Biochemist: The target is a cobalamin biosynthesis protein from Halobacteria.

Target sequence: MSSEQTAAVDVPDSPLAAHPETAYFWGHVAGSGDLTEACVTIETCDETAADRLAAIAGGTQTDHHIREREYAHDTSITRREDEYTVQVFGDLASRGAAAFGLPLDGDAGGYRLDAFDGHERQFLRGLVESCGTVCFKAETGTVGLSVVHEDRALLAKFQSLLDDLPVAAPYGDVADASSGYYVSVEDDAVPALGAWLYGGSEDSGLFAPTRRRKLERSLDQADGVDATVEGSGP

Starting minibinder: GETFLFPTTIKDKNGNEVDVFIQIDLDDSGSSLEFNSDGGSLLVTAYIIDDDDVTPVTLIIDPDDSDFRALLR

The predicted pose of the binder on its target:
Amino acid sequence: MSSEQTAAVDVPDSPLAAHPETAYFWGHVAGSGDLTEACVTIETCDETAADRLAAIAGGTQTDHHIREREYAHDTSITRREDEYTVQVFGDLASRGAAAFGLPLDGDAGGYRLDAFDGHERQFLRGLVESCGTVCFKAETGTVGLSVVHEDRALLAKFQSLLDDLPVAAPYGDVADASSGYYVSVEDDAVPALGAWLYGGSEDSGLFAPTRRRKLERSLDQADGVDATVEGSGP
Amino acid sequence: GETFLFPTTIKDKNGNEVDVFIQIDLDDSGSSLEFNSDGGSLLVTAYIIDDDDVTPVTLIIDPDDSDFRALLR
Repeated sequence: MSSEQTAAVDVPDSPLAAHPETAYFWGHVAGSGDLTEACVTIETCDETAADRLAAIAGGTQTDHHIREREYAHDTSITRREDEYTVQVFGDLASRGAAAFGLPLDGDAGGYRLDAFDGHERQFLRGLVESCGTVCFKAETGTVGLSVVHEDRALLAKFQSLLDDLPVAAPYGDVADASSGYYVSVEDDAVPALGAWLYGGSEDSGLFAPTRRRKLERSLDQADGVDATVEGSGP
Repeated sequence: GETFLFPTTIKDKNGNEVDVFIQIDLDDSGSSLEFNSDGGSLLVTAYIIDDDDVTPVTLIIDPDDSDFRALLR
């Protein structure tokens, strides 16, 4: 069905065209982007994703910030978070807001995500990479996957997209978070959903390597959890 | 209590990048990673897990930290 092309993927003529690459781009915008009348801005911690997003939309990678996070009593060990900014100047923001119902200048949008029918995999990959989190839960031996966003309307649409996938991805209710709202995918569904989300990504190169690796490492830690796409089980 | 392991990469004392898990334990008293209304950083007792090596740390989490969003309430 909606499989990705090989690594030498055509870049579409228009960022608004129905295409796996544009769906991935708009998934990132929906999850972490900022739309003003003159600019689409995306921030990501993954350089490969930033480069690809810029290429898809004709934008530029404008900034690279490094946030080193020290531990309170051991400053010789640091956790480093790189942040890359992609900006696309011009009227793409207003046209994207109109086409997909995305918030513009902070105004709530209606989210018309059926524009990505047939490309849900790439849209959700972008969305999860931009505002999703994965972790291993030691008490249950399972992997958690959640999407966090300030706009509960987006999370309701995320739930609707999950309902229509060819893989079963049940989820919890939209719940309050300190910085907005969140939705968690049921732990038992995460291995199959994750495998589906990244299906074809190695051939196309259309993914954030650091984000895919976090999912893969979490699933590896769960060891023995059956990823229906990759294994015969137990 | 719940125990969560977050995959991440750190720079060790020698400057080498090392893939680890950050372990965060939430106790049964209802503790969670909640940021107060001031928007300040949160100090969390955690552990760096590198295979069999466990190093206790005090983790500093900012409201915009992309690794721990799943625990923010």

All structures and binding effects here are computational predictions, not experimental measurements. Is the binder candidate D62E+A70M predicted to be favourable or unfavourable for binding?

Structural biologist: Neither; it looks neutral. Binder E62 keeps the salt bridge that aspartate makes with target R69. The longer M70 still rests on target T133 and also reaches S146, but the added contact brings no clear benefit in this pair. The starting design remains the current lead.

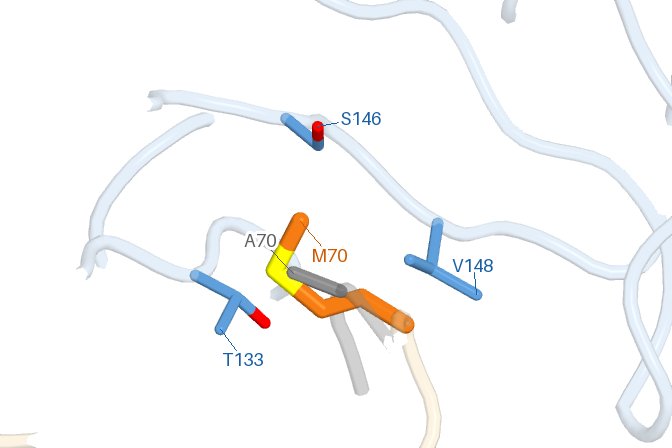
A70M beside target T133, S146 and V148, with the old side chain gray, the new one orange and target residues blue. Each close-up shows one of several predicted models, with close polar atoms joined by dashes; the description keeps to bonds found in a majority of the models.

Biochemist: Assume L5N+K11Y were introduced. Is binding predicted to drop?

Structural biologist: Yes, sharply, and no reliable complex emerges. In the current lead, L5 and K11 make backbone hydrogen bonds with target F136 and T78, respectively. L5 also packs against F136, and K11 pairs with target E68. Putting polar asparagine against an aromatic ring may be costly, though the tyrosine could also be responsible.

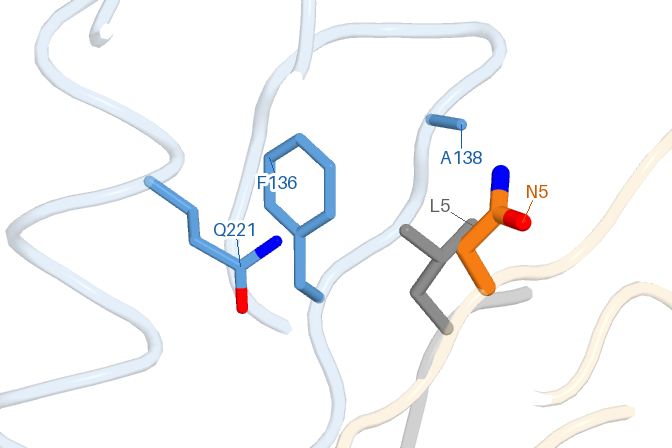
L5N with target F136, A138 and Q221.

Biochemist: What is the predicted binding consequence of K11G+D62E?

Structural biologist: None. Glycine keeps the backbone bond to target T78, while removing both the salt bridge to target E68 and a like charge near R80, changes that may offset each other. Binder E62 now only touches target R69, and binder D67 gains a salt bridge to target R211. The lysine appears dispensable, but the current lead stands.

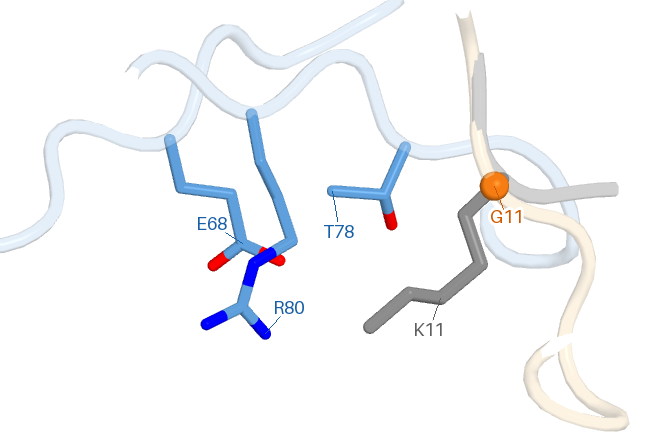
K11G with target E68, T78 and R80.

Biochemist: Does I48L+L72A gain or lose predicted affinity?

Structural biologist: It loses affinity. Binder I48 sits in a strand, nestled against target Y71 and I77, whereas leucine only grazes them. Position 72 has little contact with target A177 and S178 either way. I infer that isoleucine's shape suits that hydrophobic patch better, although the substitutions aren't tested separately.

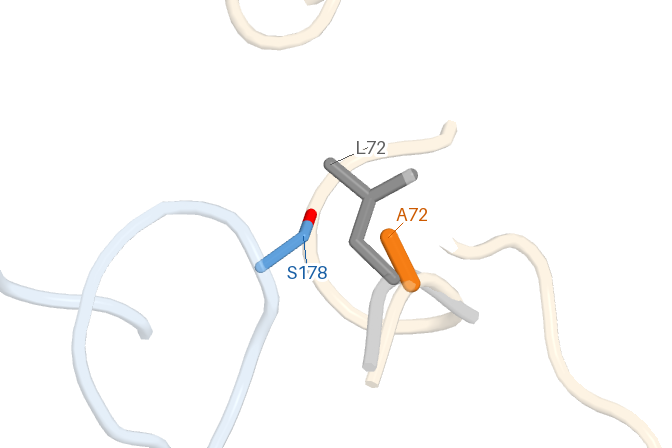
L72A beside target S178.

Biochemist: Do the predictions make L5I+K13R favourable or unfavourable?

Structural biologist: Unfavourable. Binder I5 preserves the backbone bond and packing with target F136. In its loop, R13 keeps lysine's contact with target S76, adds a hydrogen bond to it and forms a salt bridge with target D74. These contacts don't explain the decline.

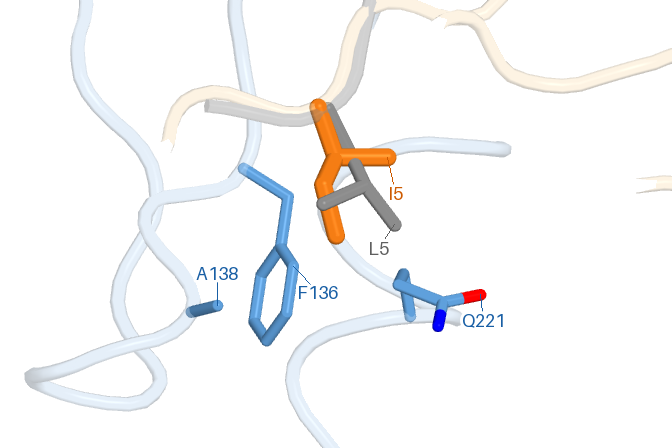
L5I with target F136, A138 and Q221.

Biochemist: Suppose we introduce F6Y+S66Q. Is binding expected to drop?

Structural biologist: No, it's predicted to rise. In the binder's first strand, Y6 stays against target C135 but loses phenylalanine's contact with T133. In the binder's C-terminal loop, S66 hydrogen-bonds to target E81, while the longer Q66 instead bonds to the backbone of target E129 and G132 and lies against R211. Binder D67 also gains a salt bridge to that arginine. The amide may anchor the loop better, but credit belongs to the pair. Both carry forward in what is now the current lead.

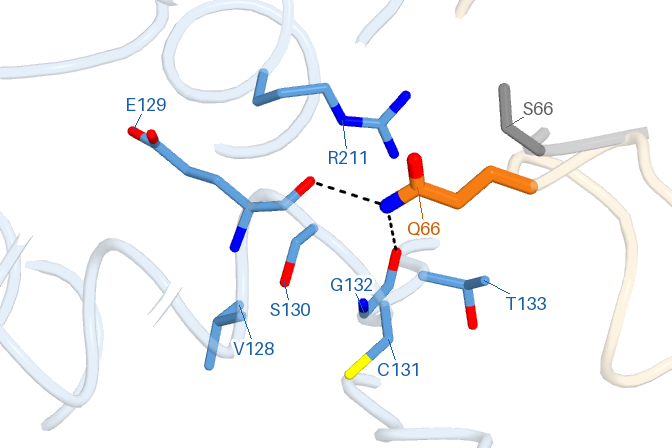
S66Q among target E129, S130, G132, T133 and R211.

Biochemist: Give me a verdict on the predicted effect of I48A+L72V on binding.

Structural biologist: Decline. It's a large one, with no dependable binding arrangement. In the current lead, I48 contacts target I77, and L72 uses its backbone to bond with target S178. Alanine probably leaves the hydrophobic contact underfilled, while valine, branched close to the backbone, might disturb the loop.

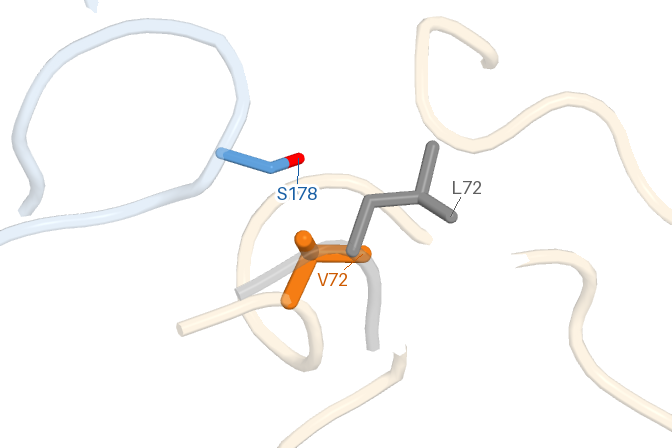
L72V beside target S178.

Biochemist: Is D12E+D65N predicted to gain or lose affinity?

Structural biologist: It loses a great deal, and the model can't place the binder with confidence. Binder D12 only brushes target S76, but binder D65 lies against target R69 and forms a salt bridge with R79. Asparagine keeps the size without the charge, so losing that attraction is plausible, even with acidic target E81 nearby. D12E could contribute too.

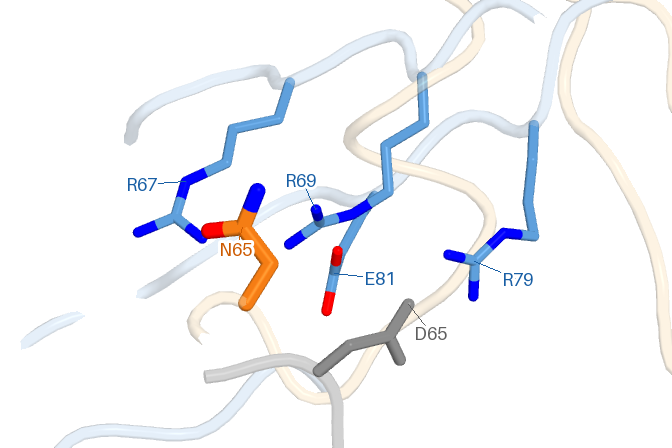
D65N laid onto the current lead's pose, with target R67, R69, R79 and E81.

Biochemist: Is D62N+R73Q computed to be favourable or unfavourable?

Structural biologist: Neither; it looks about level, so the current lead stays. Binder D62 hardly reaches target R69 in this lead, and asparagine settles against it. At the binder's terminus, glutamine trades arginine's hydrogen bond and packing with target Y182 for contact with target D176 and A177. Neither original charge seems essential.

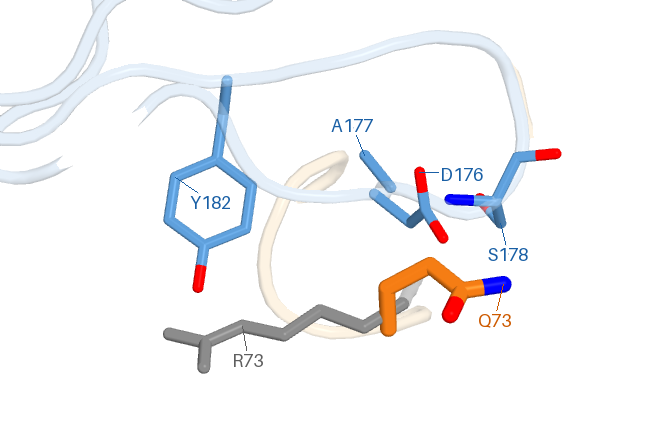
R73Q with target D176, A177, S178 and Y182.

Biochemist: Assume F4G+Q66E. Is binding predicted to drop?

Structural biologist: Yes, steeply; no credible complex is found. Binder F4 covers target C135 and K137, and glycine removes that ring while making the strand more flexible. Glutamate resembles binder Q66 in shape but cannot donate hydrogen bonds to the target's backbone carbonyls. Either loss could account for it.

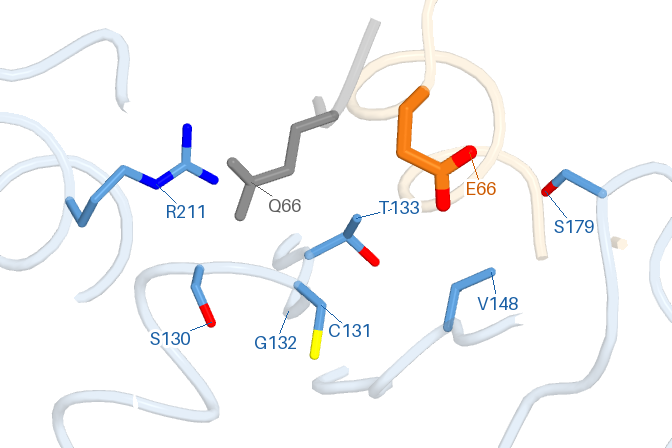
Q66E laid onto the current lead's pose, near target S130, G132, T133 and R211.

Biochemist: What verdict describes the modelled binding consequence of D12T+Q66V?

Structural biologist: Decline, and a severe one, leaving the binder's placement uncertain. Valine has neither the reach nor the amide that binder Q66 uses at target E129 and G132. That is a possible cause, but both candidates changing binder D12 fare badly, so it may matter despite its scant contact with target S76.

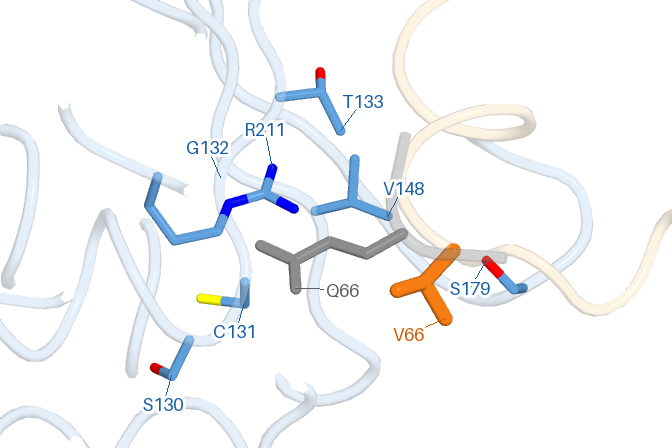
Q66V laid onto the current lead's pose, near target S130, G132, T133 and R211.

Biochemist: Tell me whether D65Q+R73H gains or loses affinity in the predictions.

Structural biologist: It loses heavily, with no trustworthy docked structure. Glutamine removes binder D65's charge from beside target R69 and R79, and histidine replaces the binder arginine that bonds to target Y182. Since an earlier candidate tolerates losing that arginine, I suspect position 65 more.

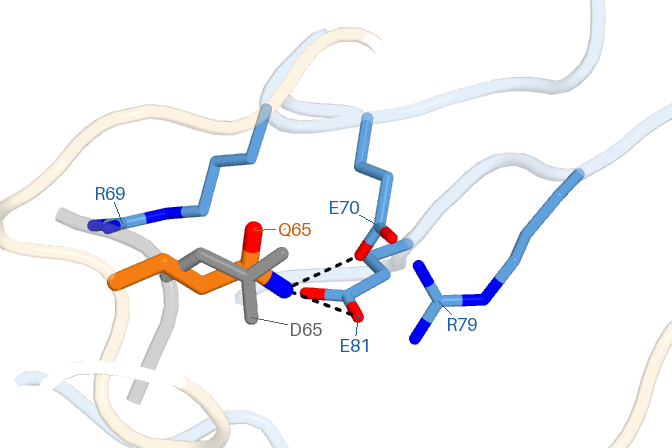
D65Q with target R69, E70, R79 and E81.

Biochemist: Would G1N+D65A be favourable or unfavourable for modelled binding?

Structural biologist: Strongly unfavourable, and the interface can't be modelled reliably. Binder G1 only skims target E139, whereas alanine at 65 cannot form the salt bridge to target R79. Asparagine, glutamine and alanine all remove that charge and all accompany large losses. This suggests the aspartate matters, though each comes with another substitution.

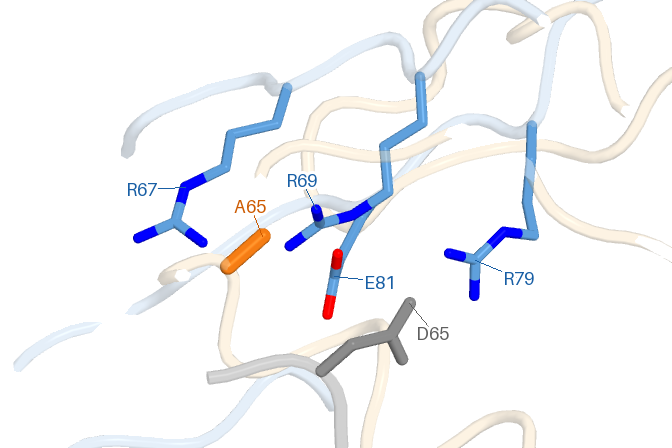
D65A laid onto the current lead's pose, with target R67, R69, R79 and E81.

Biochemist: If F21Y+Q66M were introduced, would predicted binding drop?

Structural biologist: Yes, substantially, with no convincing bound position. Binder F21, in the second strand, lies against R217 and Q221 on a target helix, where an added hydroxyl might not fit. Methionine offers length like binder Q66's but no amide to bond with the target backbone. Their effects can't be separated.

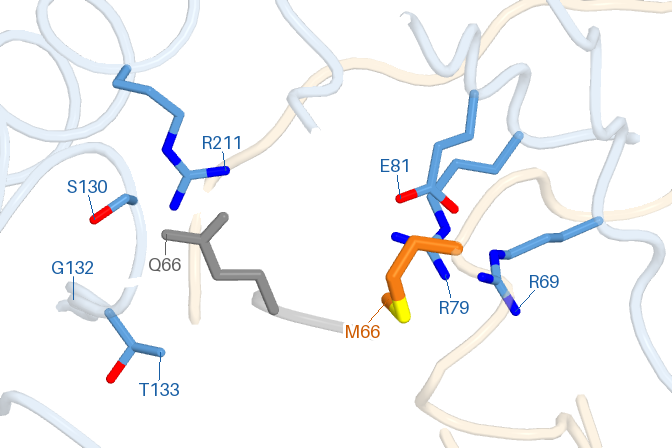
Q66M laid onto the current lead's pose, near target R79, E81, G132, T133 and R211.

Biochemist: Sum up the expected effect of I10L+Q66H on binding.

Structural biologist: Decline, though a complex still forms in the model. Binder I10 contacts target I77; leucine shifts to target Y71, and binder I48 loses I77 as well. H66 bonds to the backbone of target S130 and, through its own backbone, to T133, replacing glutamine's bonds to E129 and G132. Uncovering I77 or moving the loop's anchor could each be the cost.

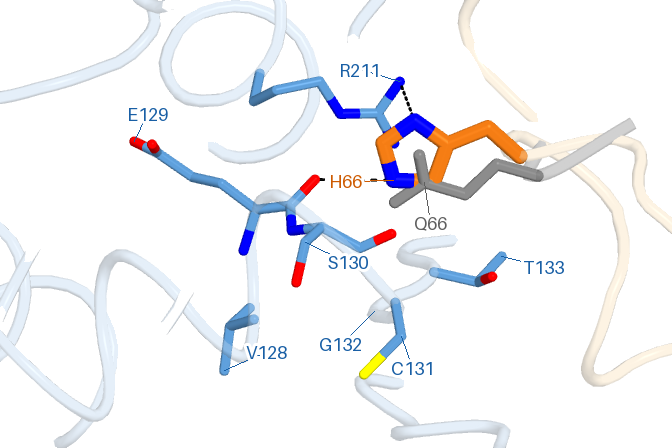
Q66H among target E129, S130, G132, T133 and R211.

Biochemist: Does K11I+A70M gain or lose computed affinity?

Structural biologist: It gains affinity and becomes the current lead. Binder I11 keeps the backbone bond to target T78 and removes the positive charge near target R80; isoleucine also tends to suit strands. Where binder A70 hardly meets target T133, methionine packs against target S146, V148 and Y182. Binder D67 gains a hydrogen bond to target T133 but loses its salt bridge to R79. Relieved repulsion and fuller packing may both help. Yet A70M and K11G each appear in neutral candidates from the starting design, so neither explanation is established.

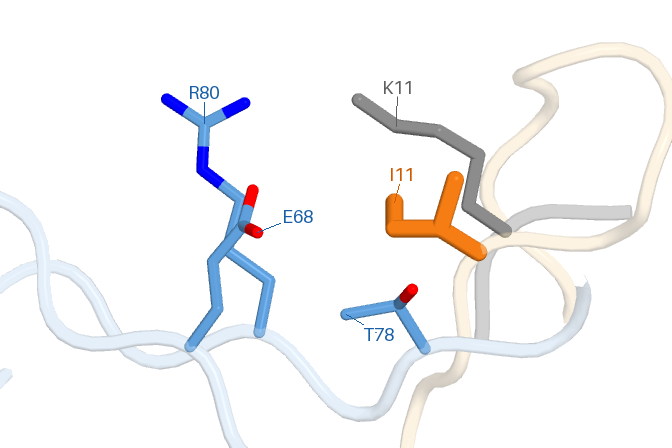
K11I with target E68, T78 and R80.

Biochemist: Which design is best overall?

Structural biologist: This one, carrying F6Y+K11I+S66Q+A70M. It has a confidently modelled interface and is predicted to bind far better than the start.

Final sequence: GETFLYPTTIIDKNGNEVDVFIQIDLDDSGSSLEFNSDGGSLLVTAYIIDDDDVTPVTLIIDPDDQDFRMLLR

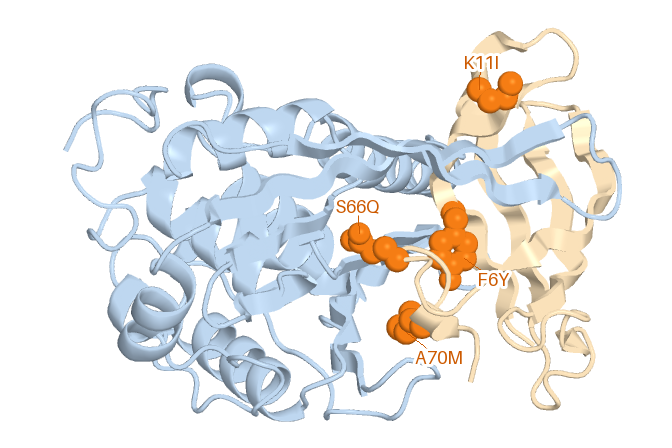
The final complex, with the target pale blue, the binder pale orange and side chains that differ from the start as orange spheres.

Biochemist: What does this target want from a binder?

Structural biologist: The predictions favour backbone pairing with its strands: binder positions 3 and 5 with target A138 and F136, and binder 11 with target T78. Binder 58 adds a backbone bond to target A72. Around these, they favour nonpolar side chains: binder F4 and Y6 on target C135, L5 on F136, F21 against the helix at R217, and isoleucines at 10 and 48 on the Y71 and I77 patch.

In the binder's C-terminal loop, they favour aspartate at 65 facing target R69 and R79, and glutamine at 66 bonding to the target backbone. The best design also places D67 by target R211 and K214, and M70 on target V148 and Y182. Binder positions 11, 62 and 73 tolerate some changes.

They argue against neutralising binder D65, replacing Q66, stripping F4, or shrinking or reshaping I48, and suggest caution at L5, D12 and L72. Because every candidate pairs substitutions, these preferences for individual positions remain inferences.